Student: What is the target, and where does the antibody sit on it?

Tutor: It is a transcriptional repressor from Alphaproteobacteria, possibly just one domain. The site is mostly helical, with neighbouring loops and strands. All structures and binding changes here come from computer prediction, not laboratory measurement.

Student: The target sequence is: MTSLTKNQEMVLGALSHAKAPMSAYAILDELRGEGFRAPPQVYRALEKLVAGGLVHRLESLNAFVACSHEDCHDTGLIAFAICEQCGLVSEFSDQAVSTRLTHWITDHQFTNTKTTIEIRGDCGTCSAA

The starting antibody Fv is: VH: QVQLQQSGAELVKPGASVKLSCKASGYTSDNQWMHWVKQRPGQGLEWIGEIEPEDDEINYNQIFEGKATLTVDKSSTTAYLQLSSLTSEDSAVYYCARDDEEIDVAGYWGQGTSVTVSS VL: DIVMTQSPSSLTVTAGEKVTMTCKSSQSFLFEFFNFFPLTWYQQIPGQPPKLLIYWPKNRLSGVPDRFTGSGSGTDFTLTISSVQAEDLAVYYCQNKYNNRATFGVGTKLELK

Structure prediction before any mutation:
């Protein structure tokens, strides 16, 4: 893991303290007091943080979360469960799911470039209310 | 008003190295990206790379890795482009450019430095 | 890396004509989280450094004449000059940025009769 630039640290910090996923514009708005003035400043940071595995893009929400794994660089297939009520995001991996998908891809000679698994619904707390 | 002053023309021998300078003035921040661009006679623009002065973050165009080295002297607000192992292919005008702080796109350009590699 | 294709390579027109030039990228690079494309247009008058005209393909830099209009999305972008003036004689370059790298198109040369 390379050291982070000041802007990357600020963006990761905003995401790490957030209670829910943040859009790129929400990140920019949050960081205006810290010298962020233009979308490319946020985008440059997000590109590096996502590539480094420290931040994940939630495709269905068009938003970002900080990685919650202890080792954000060493993951195979990661899935996300997204609570539509409170915005809680649970990041997990499951080897049985990964294995089954890999077998299907291999059996069909599919050239896999990207896999996204996102589950939308209500978390246990929100469902019990 | 941001201004970029580039060093003067260079006439150099094949195999030598040269270090071009770009001094910035008229701005209040040292966290704006600086870019270097090559233009051979009668040819288009080639992006060499960029450097962020505050964090020394550098991104190179792959074809210039090993040829070009970007550095910055924060105390003098001067960016440098070093070109090594010069050949006739390195004969060009080299521009520096700086991002506009409001839009973060290269909006300020130096006058260019001509490098001629002659045996 | 991204390949940027500009066409035509040159245009010869009379003053007052409308011209359109295109820039096509090999991949689509949306700053979709900000709903704009990182496509920029530069003008280079012979013997001068490049000058920024249009950024994020439709935003005109302050001081650029209204006759310059940028448009496009995805992989296809255009620069339009509604009524070409003598001072518009230049080469026009598009530039795209992705993965902290930038790529210029080869340019479109505008000539007046």
């Amino acid at each position: 893991m390379t050291s982070l630039t000041k802007n990357q640290e600020m963006v990761l910090g905003a995401l790490s303290h957030a209670k829910a996923p943040m859009s790129a514009y929400a990140i920019l708005d949050e960081l205006r007091g810290e010298g962020f003035r233009a979308p490319p400043q946020v985008y440059r940071a997000l590109e590096k943080l996502v590539a480094g595995g420290l931040v994940h893009r939630l495709e269905s929400l068009n938003a970002f979360v900080a990685c919650s794994h202890e080792d954000c660089h060493d993951t195979g297939l990661i899935a996300f469960a997204i609570c539509e009520q409170c915005g809680l995001v649970s990041e997990f991996s499951d080897q049985a799911v990964s294995t089954r998908l890999t077998h299907w891809i291999t059996d069909h000679q599919f050239t896999n470039t990207k896999t996204t698994i996102e589950i939308r619904g209500d978390c246990g707390t929100c469902s019990a209310a | 008003q941001v201004q970029l002053q580039q060093s003067g023309a260079e006439l150099v021998k094949p195999g030598a190295s040269v270090k071009l300078s770009c001094k910035a003035s008229g701005y209040t921040s040292d966290n704006q990206w600086m870019h270097w661009v090559k233009q051979r006679p009668g040819q288009g623009l080639e992006w060499i790379g960029e450097i962020e002065p505050e964090d020394d973050e550098i991104n190179y165009n792959q074809i210039f890795e090993g040829k070009a080295t970007l550095t910055v002297d924060k105390s003098s607000t001067t960016a440098y482009l070093q070109l090594s192992s010069l050949t006739s292919e390195d004969s060009a005008v080299y521009y520096c450019a700086r991002d506009d702080e409001e839009i973060d796109v290269a909006g300020y350009w130096g006058q260019g430095t001509s490098v001629t590699v002659s045996s | 890396d991204i390949v940027m294709t500009q066409s035509p390579s040159s245009l010869t027109v009379t003053a007052g004509e409308k011209v359109t030039m295109t820039c096509k990228s090999s991949q689509s690079f949306l700053f979709e989280f900000f709903n704009f494309f990182p496509l920029t247009w530069y003008q280079q008058i012979p013997g001068q450094p490049p000058k920024l005209l249009i950024y994020w393909p439709k935003n005109r830099l302050s001081g650029v004449p209204d006759r310059f209009t940028g448009s496009g999305s995805g992989t296809d972008f255009t620069l339009t000059i509604s009524s070409v003036q003598a001072e518009d004689l230049a080469v026009y370059y598009c530039q795209n940025k992705y993965n902290n790298r930038a790529t210029f198109g080869v340019g479109t040369k505008l000539e007046l009769k």

Numbering runs sequentially along each chain. The first step is light-chain L30D/F31M. L30 grazes target Y43, and F31 rests against it. What happens?

Tutor: The modelled interface improves, and both mutations are kept. D30 only brushes target R57, M31 has no stable partner, and light-chain E32 loses its salt bridge to R57. These contacts do not explain the gain.

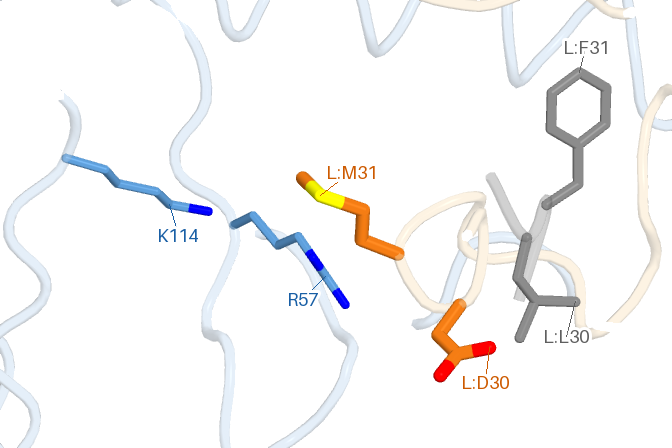
Light-chain L30D/F31M near target R57 and K114, with the old binder overlaid on the new pose, old side chains gray, new ones orange and target residues blue. Dashes in these pictures mark polar contacts in a single prediction; the text follows the consensus of the predictions, so the two can differ.

Student: Next is light-chain M31Q/F33Y/N100R. M31 has no partner, F33 now skims target Y25, R57 and N62, and N100 hydrogen-bonds to target E47 and touches K48.

Tutor: This is a predicted gain, and all three carry forward. The pose shifts, and Q31 meets target Y43. Y33 lies against target Y43, L46, E47, R57 and F64, with a backbone hydrogen bond to N62. That broad packing may outweigh placing R100 beside the positive target K48, but no mutation can be credited alone.

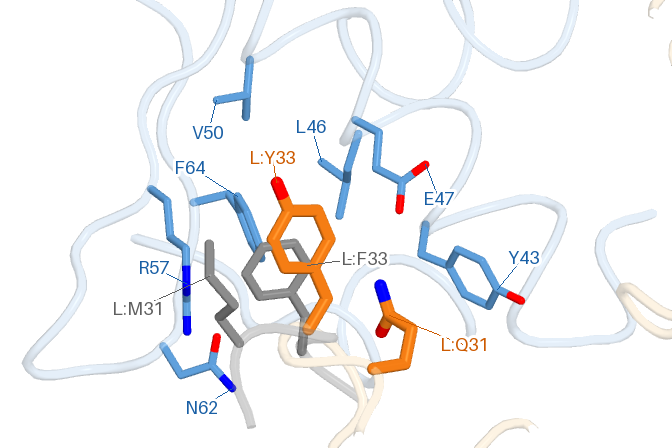
Light-chain M31Q/F33Y among target Y43, L46, E47, R57, N62 and F64.

Student: What about heavy-chain E52Y? E52 has no lasting contact with the target.

Tutor: The modelled interface deteriorates sharply, so the mutation is dropped. No reliable pose emerges, leaving no contacts to explain why.

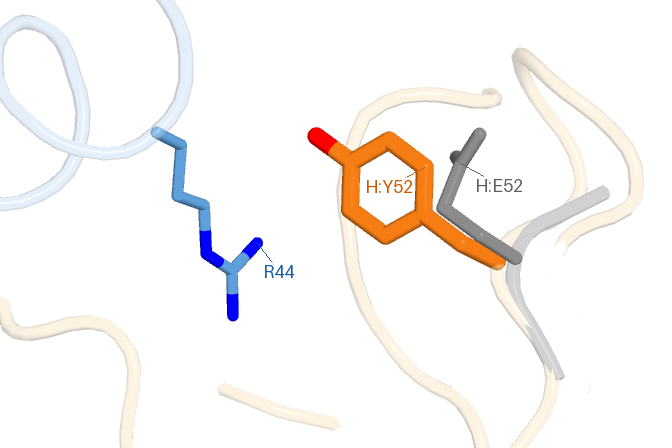
Heavy-chain E52Y near target R44, overlaid on the earlier design's pose.

Student: And heavy-chain E54L with light-chain Y33H/R100K? E54 touches target T5, Y33 covers the patch around target L46 and F64, and R100 sits near target K48.

Tutor: A large predicted loss, with no dependable pose. Removing an acid near a basic surface or shrinking a well-packed ring could each hurt, but their effects cannot be separated.

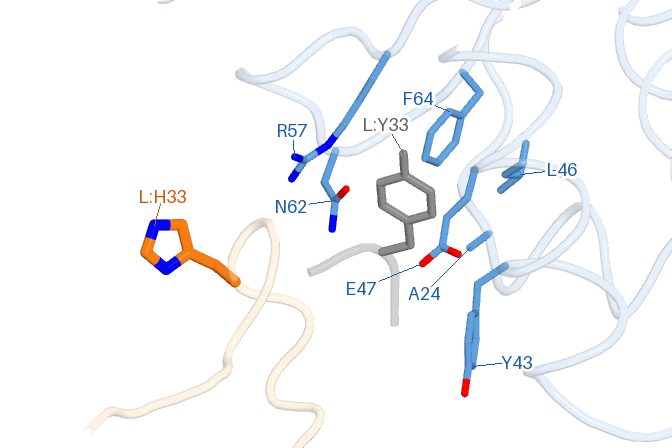
Light-chain Y33H near target Y43, L46, R57 and F64, overlaid on the earlier design's pose.

Student: What does light-chain R100Q do? That CDR-L3 arginine is still next to target K48.

Tutor: The modelled interface improves greatly, making this the best design so far. Q100 hydrogen-bonds to target E47 and leans on K48, probably replacing charge repulsion with a polar fit. Elsewhere, heavy-chain E54 regains a salt bridge to target K6, while heavy-chain D104 loses one to target R44.

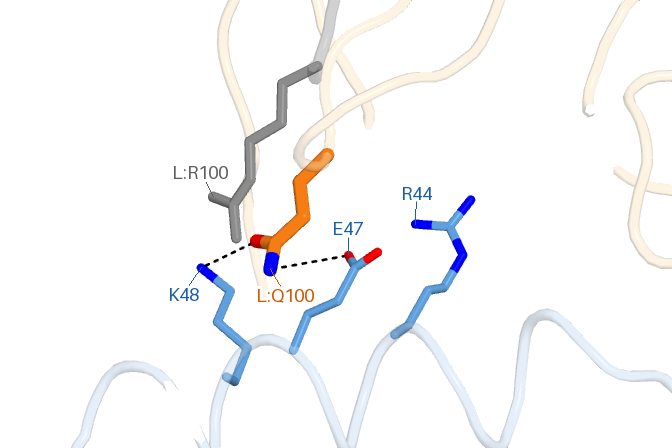
Light-chain R100Q with target R44, E47 and K48.

Student: From there, consider light-chain F34Y/Q100Y. Q100 has those contacts, while F34, in CDR-L1, nestles among target A24, Y25, P39, V42 and Y43, its backbone hydrogen-bonded to Y25.

Tutor: The predicted loss is large. Y100 still engages target E47 and K48, but Y34 keeps only A24 and Y43. Its added hydroxyl may suit that largely nonpolar pocket poorly, though either mutation could contribute.

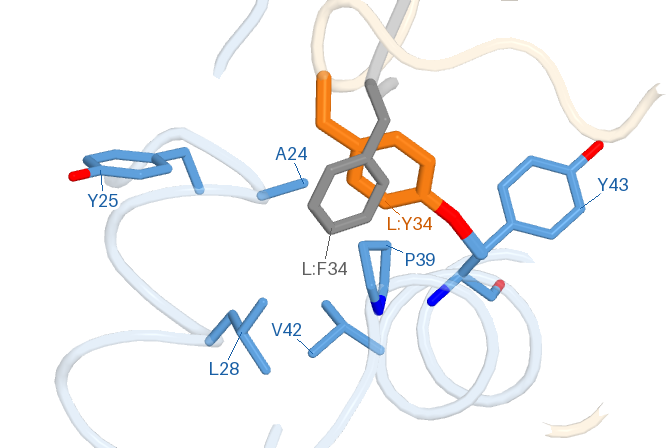
Light-chain F34Y among target A24, Y25, L28, P39, V42 and Y43.

Student: How about light-chain F34I/K58S? F34 occupies that pocket, and K58, in CDR-L2, has no consistent target partner.

Tutor: The modelled interface deteriorates badly. I34 touches only target N62, and S58 finds no partner either. The vacated pocket is the likelier cause, though this pair does not isolate it.

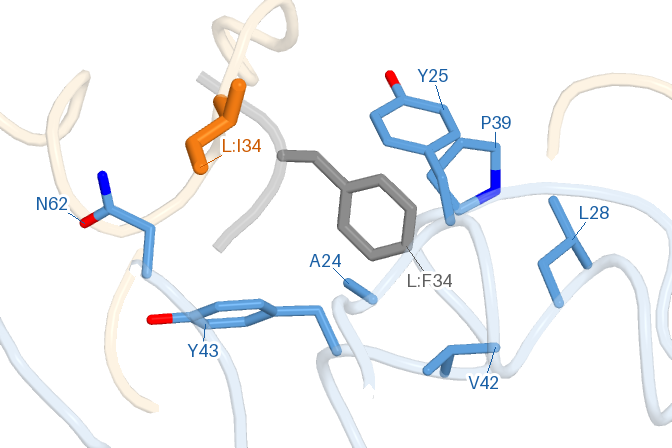
Light-chain F34I with target A24, Y25, P39, V42, Y43 and N62.

Student: Heavy-chain E52Y comes up again, now alongside light-chain Q100. E52 still makes no regular contact.

Tutor: It brings a large predicted loss. This time Y52 hydrogen-bonds to target N7, which does not account for the result. Perhaps CDR-H2 needs the negative charge here, or accommodates a bulky ring poorly.

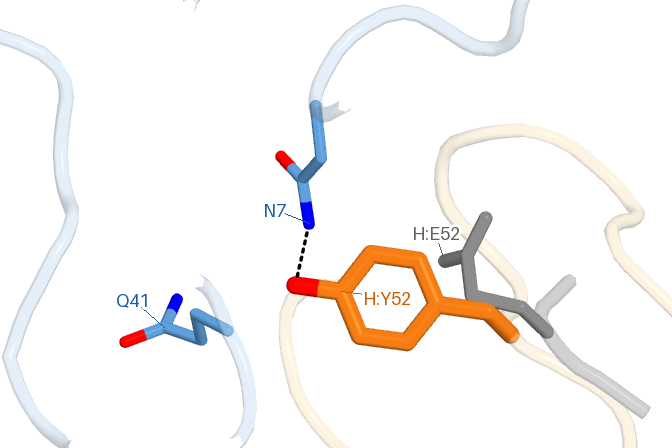
Heavy-chain E52Y with target N7 and Q41.

Student: What of light-chain Q31M? In the best design so far, Q31 lies against target Y43 and hydrogen-bonds to E47.

Tutor: The modelled interface deteriorates markedly. M31 holds neither contact, and new salt bridges elsewhere do not compensate. Glutamine's amide seems to matter, since methionine cannot donate that hydrogen bond. M31 was part of an earlier gain, but there it replaced phenylalanine and came with another mutation.

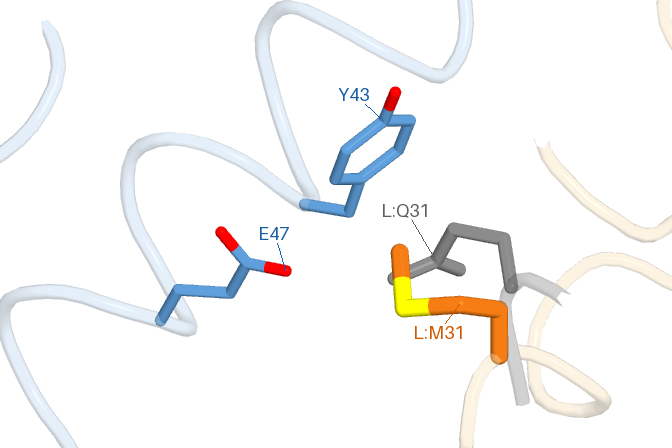
Light-chain Q31M with target Y43 and E47.

Student: And light-chain Q31M/F34I, changing both the amide at target E47 and the ring in the pocket?

Tutor: Together they give a large predicted loss. M31 touches target Y43 without bonding to E47, and I34 reaches only Y25 and Y43. Light-chain E32 also loses its links to target R57 and N62, suggesting that the disturbance spreads along CDR-L1.

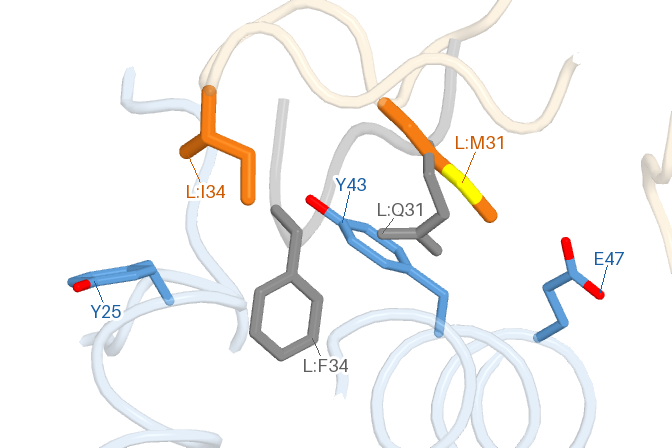
Light-chain Q31M/F34I near target Y25, Y43 and E47, with the old binder overlaid on the new pose.

Student: Next, heavy-chain E102D accompanies light-chain F34I. E102, in CDR-H3, only grazes target R37 and A38, while F34 fills its pocket.

Tutor: The modelled interface deteriorates steeply. D102 forms a salt bridge with target R37, but I34 meets only target N62. The new charge pair apparently cannot make up for the lost packing.

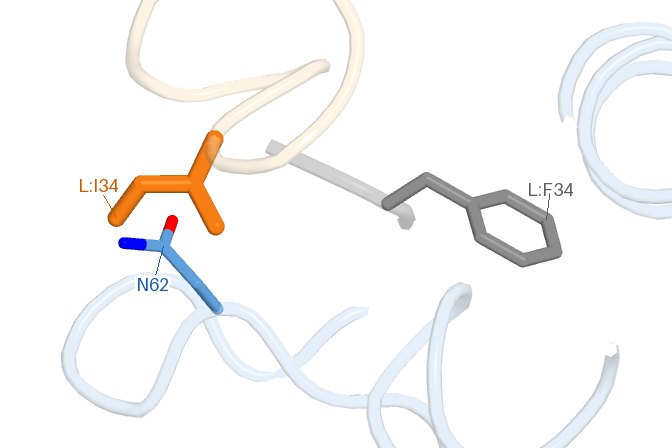
Light-chain F34I near target N62, with the old binder overlaid on the new pose.

Student: What happens with heavy-chain D55N? D55, in CDR-H2, touches target T5 and hydrogen-bonds to the backbone of K6.

Tutor: There is a predicted loss, clear though smaller than the previous one. N55 keeps both contacts, so they offer no explanation. The negative charge may itself help near the positive target K6.

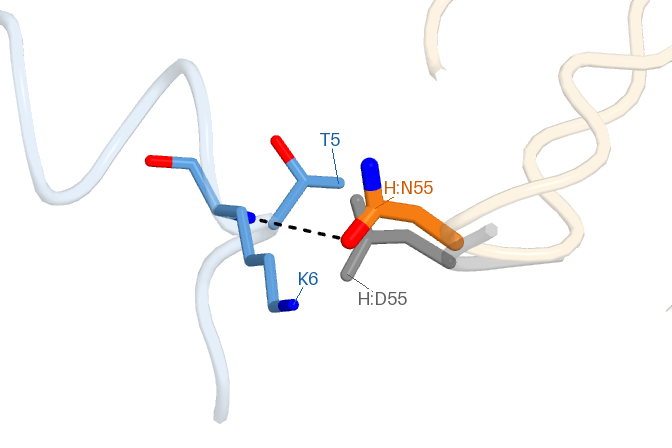
Heavy-chain D55N with target T5 and K6.

Student: And light-chain F34I/K97H? F34 is in the pocket, and K97, in CDR-L3, sits close to the similarly charged target R44.

Tutor: A large predicted loss follows. H97 trades the repulsion for a hydrogen bond to R44, but I34 again touches only target N62. Any benefit from histidine may be masked.

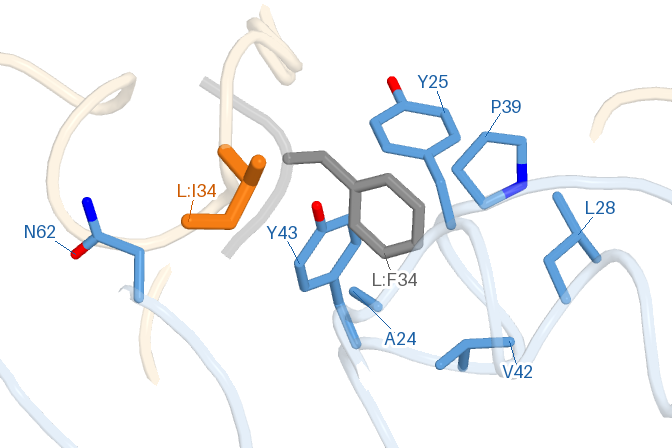
Light-chain F34I with target A24, Y25, P39, V42, Y43 and N62.

Student: What does light-chain F34I do alone, replacing the ring among target A24, Y25, P39, V42 and Y43?

Tutor: The modelled interface deteriorates severely, so this mutation is enough by itself. I34 keeps only target Y25 and Y43, the backbone bond to Y25 goes, and light-chain Q31 and E32 lose polar contacts. The shorter, branched side chain probably cannot anchor the loop as a flat ring does.

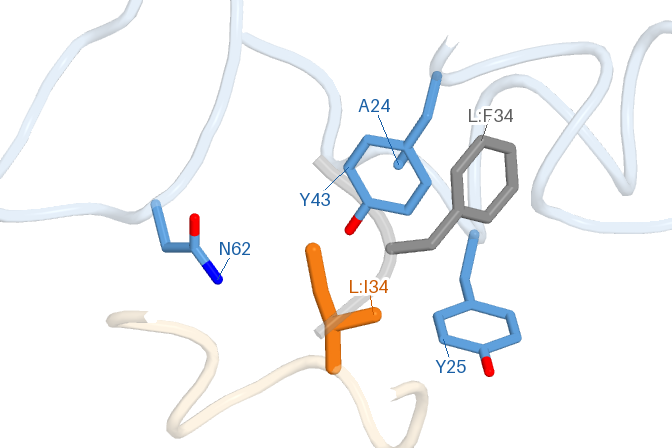
Light-chain F34I near target A24, Y25, Y43 and N62, with the old binder overlaid on the new pose.

Student: How about heavy-chain E102D with light-chain Q31M/F36I? E102 skims target R37 and A38, Q31 engages target Y43 and E47, and F36 rests on target P39 and Y43.

Tutor: The result is a large predicted loss. D102 pairs with target R37, and M31 touches target P40 and Y43, but the bond to E47 is gone and I36 retains only P39. Q31M is damaging alone, so the share of the other two is unclear.

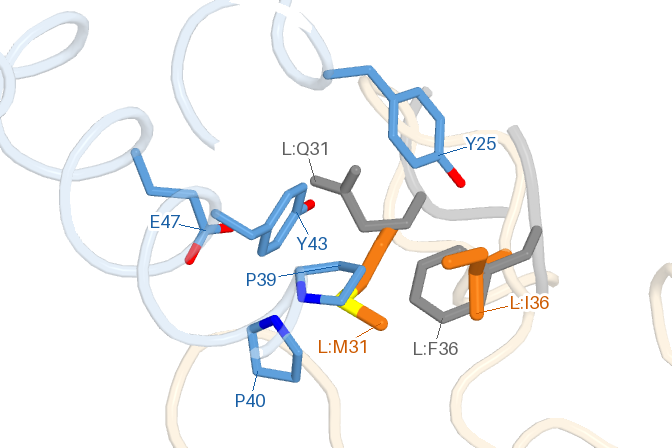
Light-chain Q31M/F36I with target Y25, P39, P40, Y43 and E47.

Student: Which design comes out best overall?

Tutor: The one from the fifth step, carrying light-chain L30D/F31Q/F33Y/N100Q relative to the start. It shows a large predicted gain and a confidently modelled interface. Its sequence is: VH: QVQLQQSGAELVKPGASVKLSCKASGYTSDNQWMHWVKQRPGQGLEWIGEIEPEDDEINYNQIFEGKATLTVDKSSTTAYLQLSSLTSEDSAVYYCARDDEEIDVAGYWGQGTSVTVSS VL: DIVMTQSPSSLTVTAGEKVTMTCKSSQSFDQEYFNFFPLTWYQQIPGQPPKLLIYWPKNRLSGVPDRFTGSGSGTDFTLTISSVQAEDLAVYYCQNKYNQRATFGVGTKLELK

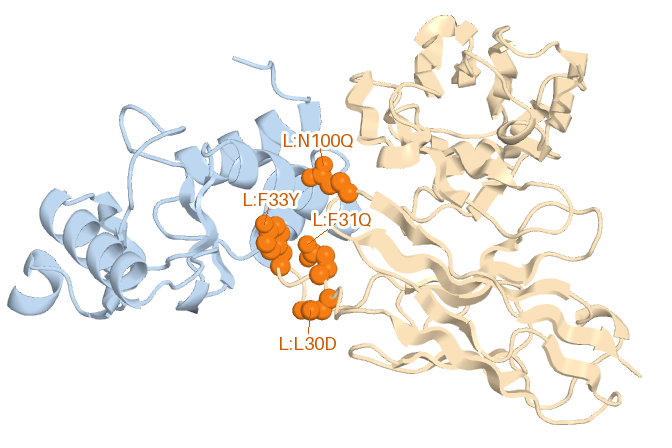
The whole final complex, with the target pale blue, the binder pale orange and side chains that differ from the start as orange spheres.

Student: So what does this target want from a binder?

Tutor: The predictions favor an aromatic CDR-L1. Light-chain F34 in the pocket formed by target A24, Y25, P39, V42 and Y43 has the firmest support. Light-chain Y33 and F36 extend the packing around Y43, though neither is tested alone, and light-chain E32 pairs with target R57.

They also favor neutral amides at light-chain 31 and 100, both hydrogen-bonding to target E47, and an acidic CDR-H2. There, heavy-chain E50 pairs with target R44, while heavy-chain E54 and D55 engage target K6.

They disfavor isoleucine, and possibly tyrosine, at light-chain 34, methionine in place of light-chain Q31, and arginine at light-chain 100 beside target K48. Heavy-chain E52Y and D55N are also best avoided. Extra salt bridges appear in several losing variants, so they seem a poor trade for the packing and hydrogen bonds of CDR-L1.